Engineer: The target is an ANTAR domain-containing protein: MDDWRRFAQQMASLARDLLSQESLHDTLDRITASATELVEDCDAAGILILRGTKVQSLAPTEQVVIDSDALQGRVGEGPCFDAARSGTGERQFRIADFTDEAQRWPKYVPEARKLNLGSMMGFLLFTEDEDLGALNMYSYRPGAFTEADETAGWLLASHAAVAFSSARTHAQMQEAIGTRHIIGEAMGILMGRHRMSEDQAFAALRRYSQDHNVKLRNVAAQVCERGGLPEPTDKR

The starting nanobody, numbered sequentially along its chain, is: QLQLVESGGGLVQAGGSMRLSCAASRNIRNLRVGWHRQAPGKQRELVAKIFKYRTDYADSVKGRFTISRDNTKNTVYLQMNSLKVEDTAVYYCAAESLLERRTYWGQGTQVTVSS

Predicted complex (target, then binder):
Amino acid sequence: MDDWRRFAQQMASLARDLLSQESLHDTLDRITASATELVEDCDAAGILILRGTKVQSLAPTEQVVIDSDALQGRVGEGPCFDAARSGTGERQFRIADFTDEAQRWPKYVPEARKLNLGSMMGFLLFTEDEDLGALNMYSYRPGAFTEADETAGWLLASHAAVAFSSARTHAQMQEAIGTRHIIGEAMGILMGRHRMSEDQAFAALRRYSQDHNVKLRNVAAQVCERGGLPEPTDKR
Amino acid sequence: QLQLVESGGGLVQAGGSMRLSCAASRNIRNLRVGWHRQAPGKQRELVAKIFKYRTDYADSVKGRFTISRDNTKNTVYLQMNSLKVEDTAVYYCAAESLLERRTYWGQGTQVTVSS
Repeated sequence: MDDWRRFAQQMASLARDLLSQESLHDTLDRITASATELVEDCDAAGILILRGTKVQSLAPTEQVVIDSDALQGRVGEGPCFDAARSGTGERQFRIADFTDEAQRWPKYVPEARKLNLGSMMGFLLFTEDEDLGALNMYSYRPGAFTEADETAGWLLASHAAVAFSSARTHAQMQEAIGTRHIIGEAMGILMGRHRMSEDQAFAALRRYSQDHNVKLRNVAAQVCERGGLPEPTDKR
Repeated sequence: QLQLVESGGGLVQAGGSMRLSCAASRNIRNLRVGWHRQAPGKQRELVAKIFKYRTDYADSVKGRFTISRDNTKNTVYLQMNSLKVEDTAVYYCAAESLLERRTYWGQGTQVTVSS
């Protein structure tokens, strides 16, 4: 079978499967795992999230991804920091050979070599205010990534950007729907038990939430569990 | 579709050596391939795995077992040295494709280490 035909079929199958994922975590895990199978020279992949100066690893396929991300955060330097601070609009960053890049990232590169990293490429997924997300791919061999690998990386990153944004929006909507349901149920209990109006029931939940510094949804969950507002000592 | 066929198991004396082979029906070089074992009355456990250039081993076999592959033959090997009675188990070859959401298992091969 032709390599390009097999690749196209695998990408089409992956795209369909990503649309069926129910959580952001599952979607991202599928994307990074698929990178290691679809990109011939990709030994490890992960999603780096930068929030201000804090670095977080999502969906790492190997420990070395976590270690490299943590290294960038620790030294305050590296491809993701350059991408976050660049005004150039650069959407891709690459270390073709870690042995050749020490001058560009003099703190990151020597330490990354101690992790046995030979090369990497990264693809920006989004930038929003204080947040940045990137799909990073690593090889233990220097000079490993070809133009074909970069093309495959761009296709994966495109799907990752869409799937990540879609899964994030879906998770936010599901949280809001769940919160509305539990609050409405709690209001119904209070209205029935204490003969409150709808407005009075909501105000009671909100007042308790504010007075005890407990999120409104958690107050509502306690009302549903207990059949009424918790006593001041029943916060746990 | 992937078929995995183990071979090389049998009876061996403690301190001896044995090599298991796992022949795959197609190219598996981008899959995560490993050996698992299950002793009587115990849960199946990972023994060794190989993915591209990385290998990992269970602590109980480090230094004694070596996993390797020959991608031209679509075959993964487990070289077992300094065998102990505790290594007695059915050994299974497994190939995991996260892209396909599937783990393929072989039929298993018995390894018995006598004292």

Analyst: All structures and outcomes here are computed predictions, untested by experiment.

Engineer: What does Y53Q/R54N in the binder's CDR2 do?

Analyst: It is predicted to be about neutral, so the starting design stays. Binder Y53 hydrogen-bonds to and rests against target R141, whereas Q53 leans on target Y140. N54 replaces a salt bridge to target E62 with a hydrogen bond, and binder R32 loses its bond to target T36. The new contacts may roughly offset the losses.

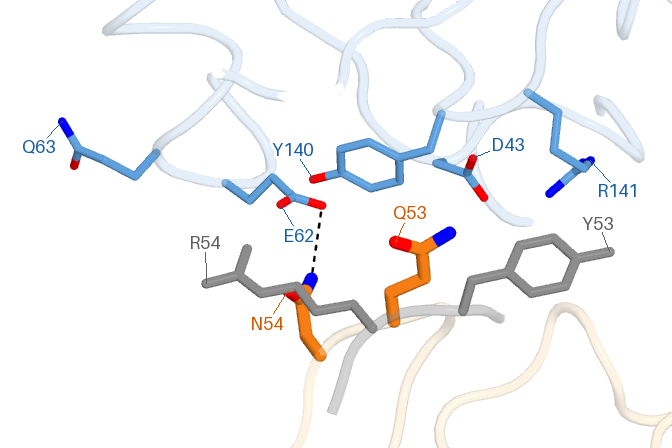
Y53Q/R54N, with old side chains gray, new ones orange, and target D43, E62, Y140 and R141 blue. These views use one predicted model apiece and draw its polar contacts as dashes; the discussion ignores those that don't recur across predictions.

Engineer: What about S97G/L98D/E100Y in CDR3?

Analyst: That variant is predicted to bind far worse. Originally, binder S97 and the L98 backbone hydrogen-bond to target E37, which binder E100 only grazes, and L98 sits against target A33. The variant has no reliable placement. Removing the serine hydroxyl and adding an acid near E37 could both hurt.

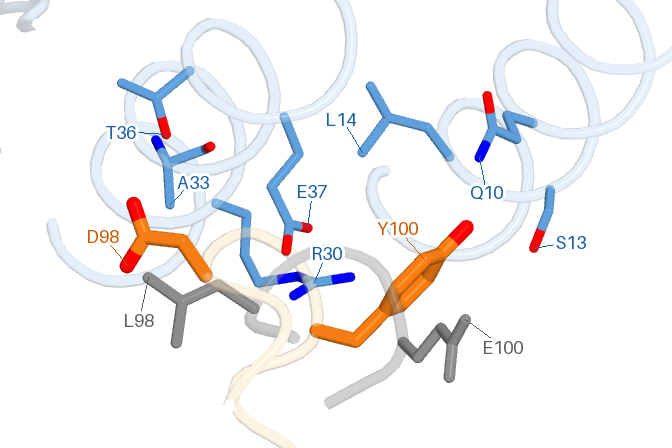
L98D and E100Y in an overlay, near target R30, A33 and E37.

Engineer: How does F51S/L99V fare?

Analyst: It is predicted to bind much more weakly. In the starting design, binder F51 in CDR2 touches target T36, while L99 in CDR3 nestles against target Q10, L14 and L38. Both changes remove nonpolar bulk, but the new pose is uncertain and neither can be blamed alone.

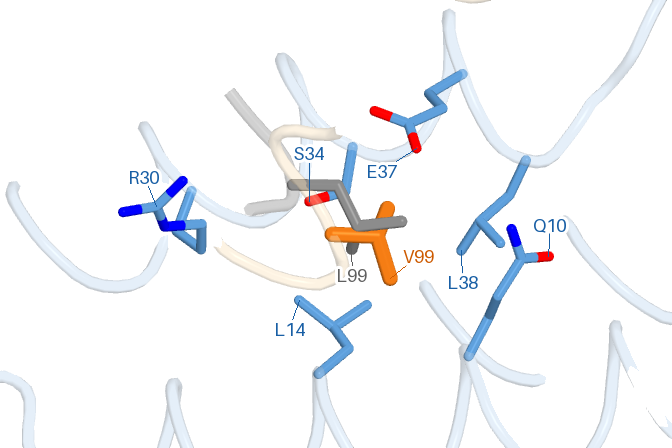
L99V beside target Q10, L14, E37 and L38.

Engineer: And F51L by itself?

Analyst: This is predicted to be strongly deleterious, with no dependable bound arrangement. Leucine is still hydrophobic, so the ring's size or shape may matter, either against target T36 or in supporting the binder's own loop.

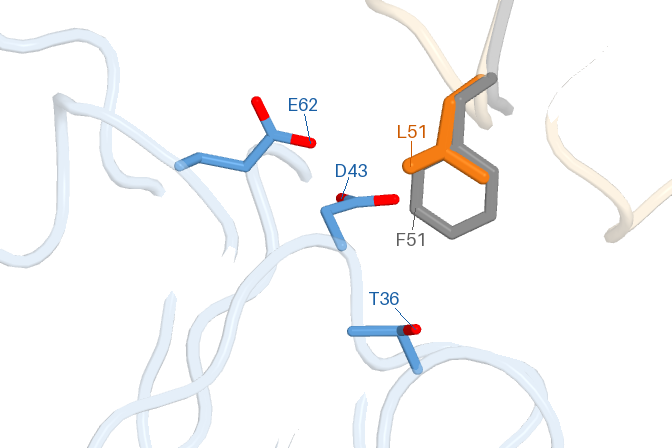
F51L in an overlay, with target T36, D43 and E62.

Engineer: What happens with R26Y/N30M/R101I?

Analyst: Predicted binding is far worse, and the new contacts cannot be assigned. In CDR1, replacing R26 removes a like charge near target R6, but methionine cannot reproduce binder N30's hydrogen bonds to target E40 and the E37 backbone. In CDR3, isoleucine cannot keep R101's salt bridge to target D17. Those losses may outweigh any relief from repulsion.

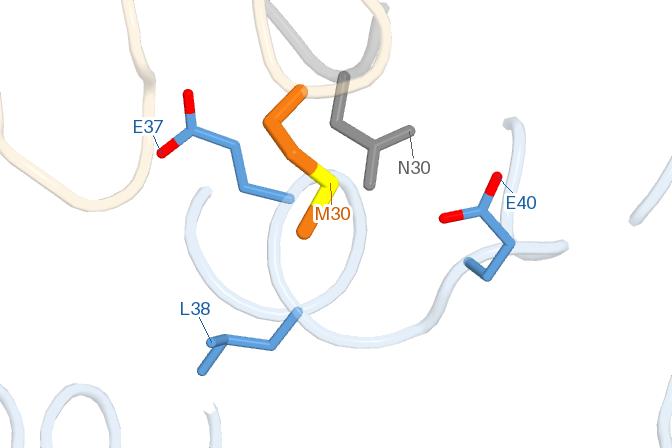
N30M in an overlay, near target E37, L38 and E40.

Engineer: How about N30Y/R101N?

Analyst: It is predicted to bind worse than the starting design. Tyrosine may be too bulky for binder N30's polar site, and N101 lacks the charge that pairs with target D17. Without a trustworthy pose, both explanations are tentative.

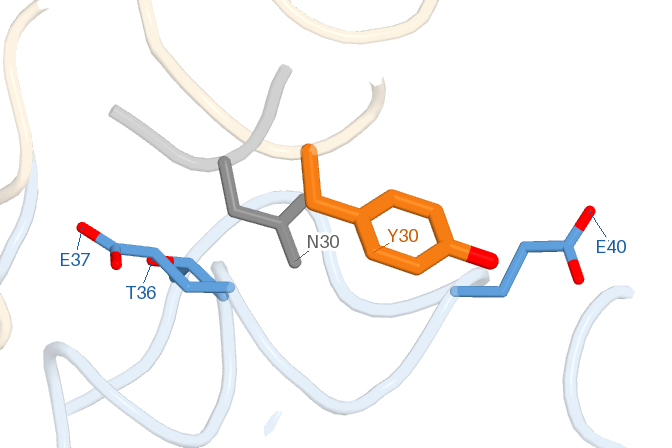
N30Y alongside target T36, E37 and E40.

Engineer: What does E100D in CDR3 do?

Analyst: It is predicted to bind better and becomes the best design so far. The shorter acid brushes target R6 instead of E37, which hardly explains the gain. The benefit may come from shifts elsewhere: binder R32 and R101 gain salt bridges to target E62 and D26 respectively, and binder L99 reaches target A33. Meanwhile, binder R32 and F51 lose their contacts with target T36, so that contact alone seems unlikely to explain F51's importance.

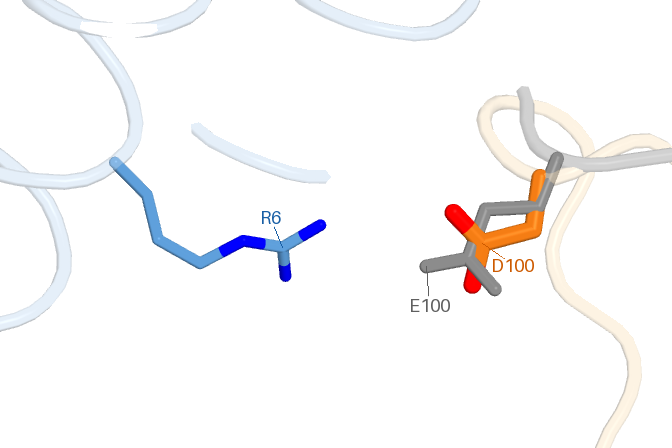
E100D in an overlay, with target R6.

Engineer: With D100 carried forward, what does N30R/R101M give?

Analyst: Much weaker predicted binding, with no clear docking position. Binder R101 now pairs with target D26 and D29, which methionine cannot do. A long arginine may also fit poorly where binder N30 bonds to target E37 and E40, despite its complementary charge.

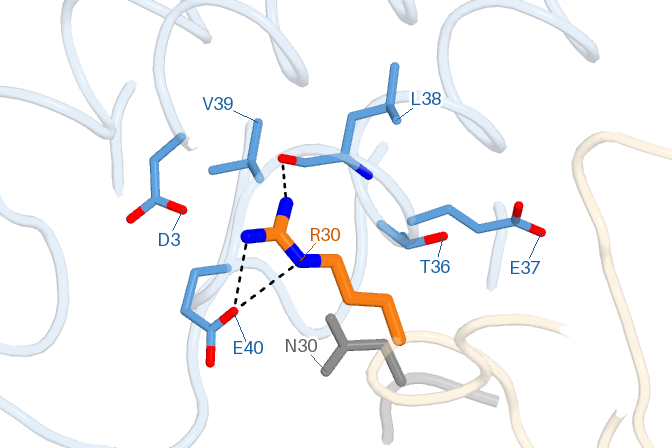
N30R near target T36, E37, L38 and E40.

Engineer: And R29K/N30S/L99V?

Analyst: The combination is predicted to be deleterious. Binder K29 preserves the salt bridge to target E40. Binder S30 keeps the bond to the target's E37 backbone but loses the one to E40, perhaps for lack of reach. V99 gives up packing against target R30, A33 and L38 while picking up S34, and binder R101 loses its bridge to target D26. No single change is isolated as the cause.

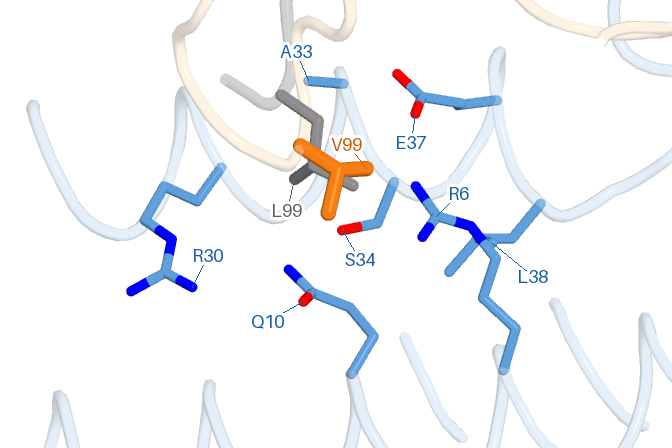
L99V among target Q10, S34, E37 and L38.

Engineer: What about R29K/N30S/R101D?

Analyst: It is predicted to bind far worse than the best design so far, and its placement is unresolved. Serine may again weaken the hold on target E40, while D101 reverses a charge that faces target D26 and D29.

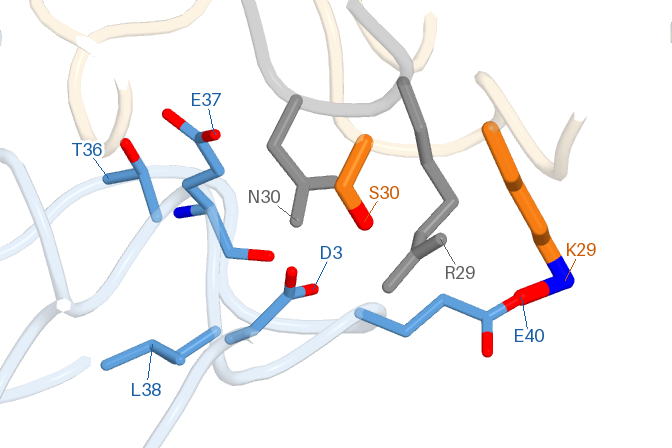
R29K and N30S with target D3, E37 and E40.

Engineer: How does Y53R/L98A/R101D compare?

Analyst: This variant is predicted to bind more tightly, and all three changes are carried forward. Where binder Y53 rests on target R141, R53 forms a salt bridge with target D43, though R141's like charge is close. The smaller A98 keeps target A33 and its backbone bond to E37, exchanging T61 for S34. Binder position 101 leaves target D26 and D29 to pair with target R30. Elsewhere, binder F51 regains target T36 and binder R32 loses target E62. The new charge pairs plausibly help, but R101D also appears in the previous variant, so its value may depend on the accompanying changes.

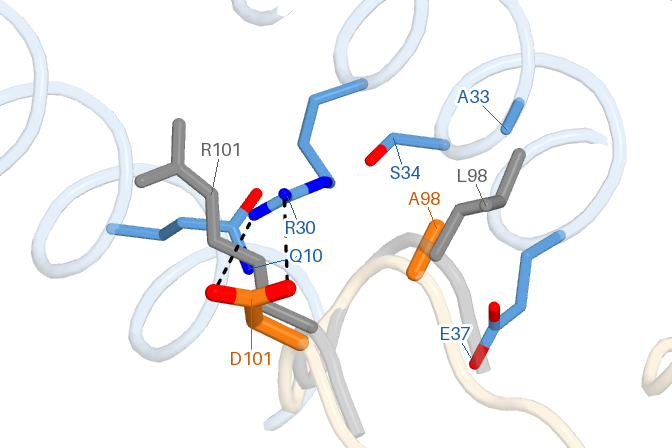
L98A and R101D in an overlay, with target R30, A33, S34 and E37.

Engineer: From there, what does L99Q/D100M do?

Analyst: It is predicted to be highly deleterious. Binder L99 now lies against target D3, F7, S34, E37 and L38, and binder D100 has a salt bridge to target R6. Q99 hydrogen-bonds to the target's Q10 backbone but leaves F7, while M100 loses the bridge and only skims target R30. The new bonding probably cannot repay the lost nonpolar contact and charge pair.

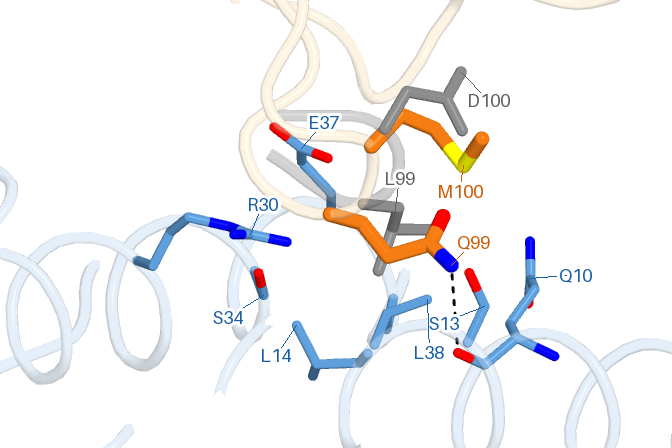
L99Q/D100M in an overlay, near target Q10, R30, S34 and L38.

Engineer: And S97R/L99K?

Analyst: Binding is predicted to be far weaker, with no credible pose to inspect. Arginine may crowd the spot where binder S97 bonds to target E37, and lysine would bring a charge to the greasy patch at target F7 and L38.

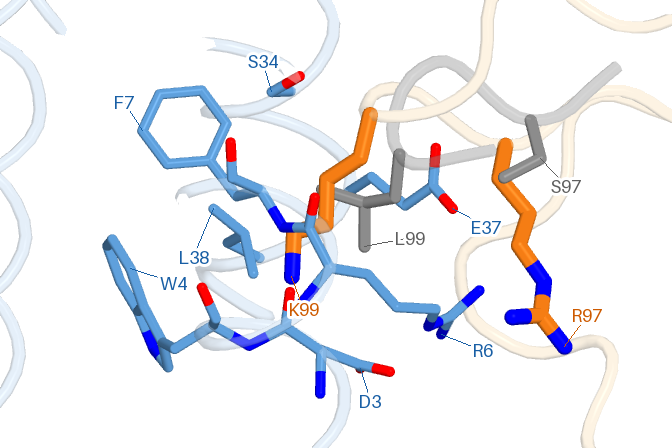
S97R/L99K in an overlay, with target F7, S34, E37 and L38.

Engineer: What is the effect of R54H in CDR2?

Analyst: It is predicted to bind worse. Histidine still touches target E62, but arginine's salt bridge is gone, suggesting that a long, positive side chain suits this site. The earlier neutral variant also loses that bridge, though its N54 supplies a hydrogen bond and comes with another change.

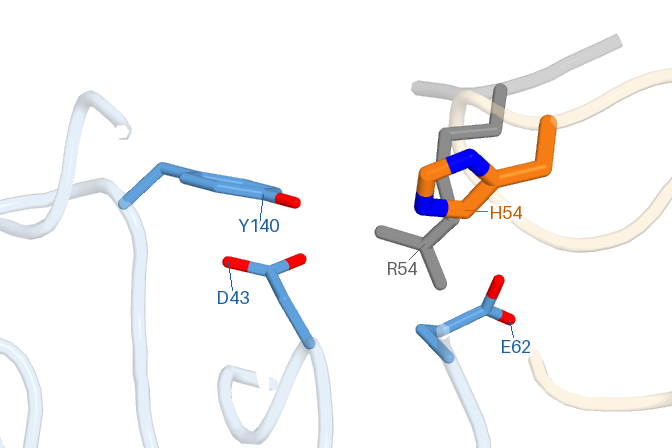
R54H beside target D43, E62 and Y140.

Engineer: How about R32H/L99V?

Analyst: That pair is predicted to be beneficial and is kept. In CDR1, R32's hydrogen bond to target T36 disappears, and H32 has no lasting contact. V99 retains target F7, S34, E37 and L38, trades D3 for R6, and adds a backbone hydrogen bond to E37. Valine may seat the remodelled CDR3 more snugly, but it also occurs in two unfavorable variants, and its effect cannot be separated from that of H32.

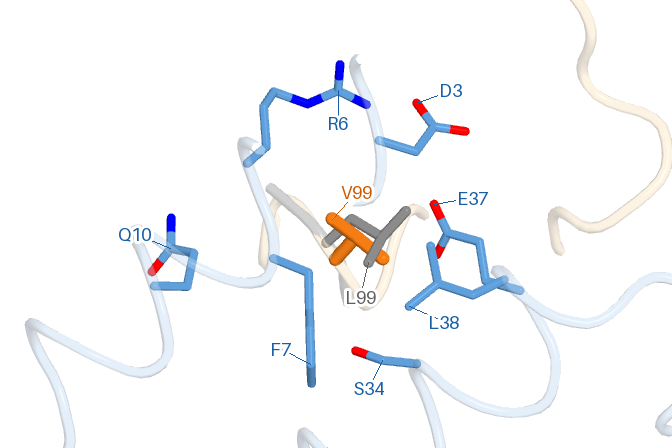
L99V with target R6, F7, S34, E37 and L38.

Engineer: Which design is best overall?

Analyst: The one carrying R32H/Y53R/L98A/L99V/E100D/R101D. It is predicted to bind far better than the start, with moderate confidence in its interface. Its sequence is: QLQLVESGGGLVQAGGSMRLSCAASRNIRNLHVGWHRQAPGKQRELVAKIFKRRTDYADSVKGRFTISRDNTKNTVYLQMNSLKVEDTAVYYCAAESAVDDRTYWGQGTQVTVSS

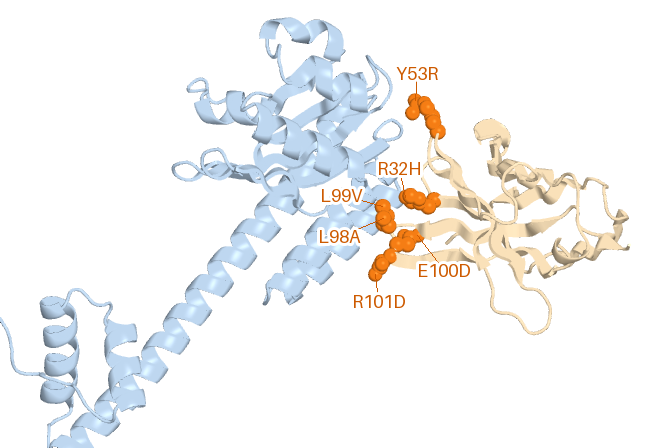
The whole final complex, with the target pale blue, the binder pale orange and side chains that differ from the start as orange spheres.

Engineer: What does this target want from a binder?

Analyst: The predictions favor hydrogen bonds around target E37, supplied by binder N30, S97 and the backbone at 98 and 99. Nonpolar side chains suit those last two positions, with alanine against target A33 and valine against target F7 and L38. Binder K52, never varied, bonds to the target backbone at T36, V39, E40 and C42.

They also favor locally matched charges. Binder R29, R53 and R54 meet the target's acidic E40, D41/D43 and E62 respectively, while binder D100 and D101 meet R6 and R30 on the target's helices.

Single changes argue for keeping the binder's aromatic F51, although it has no clear final contact, and its R54. Combined changes suggest, less directly, avoiding replacements for N30 or S97 and avoiding polar or charged side chains at 99.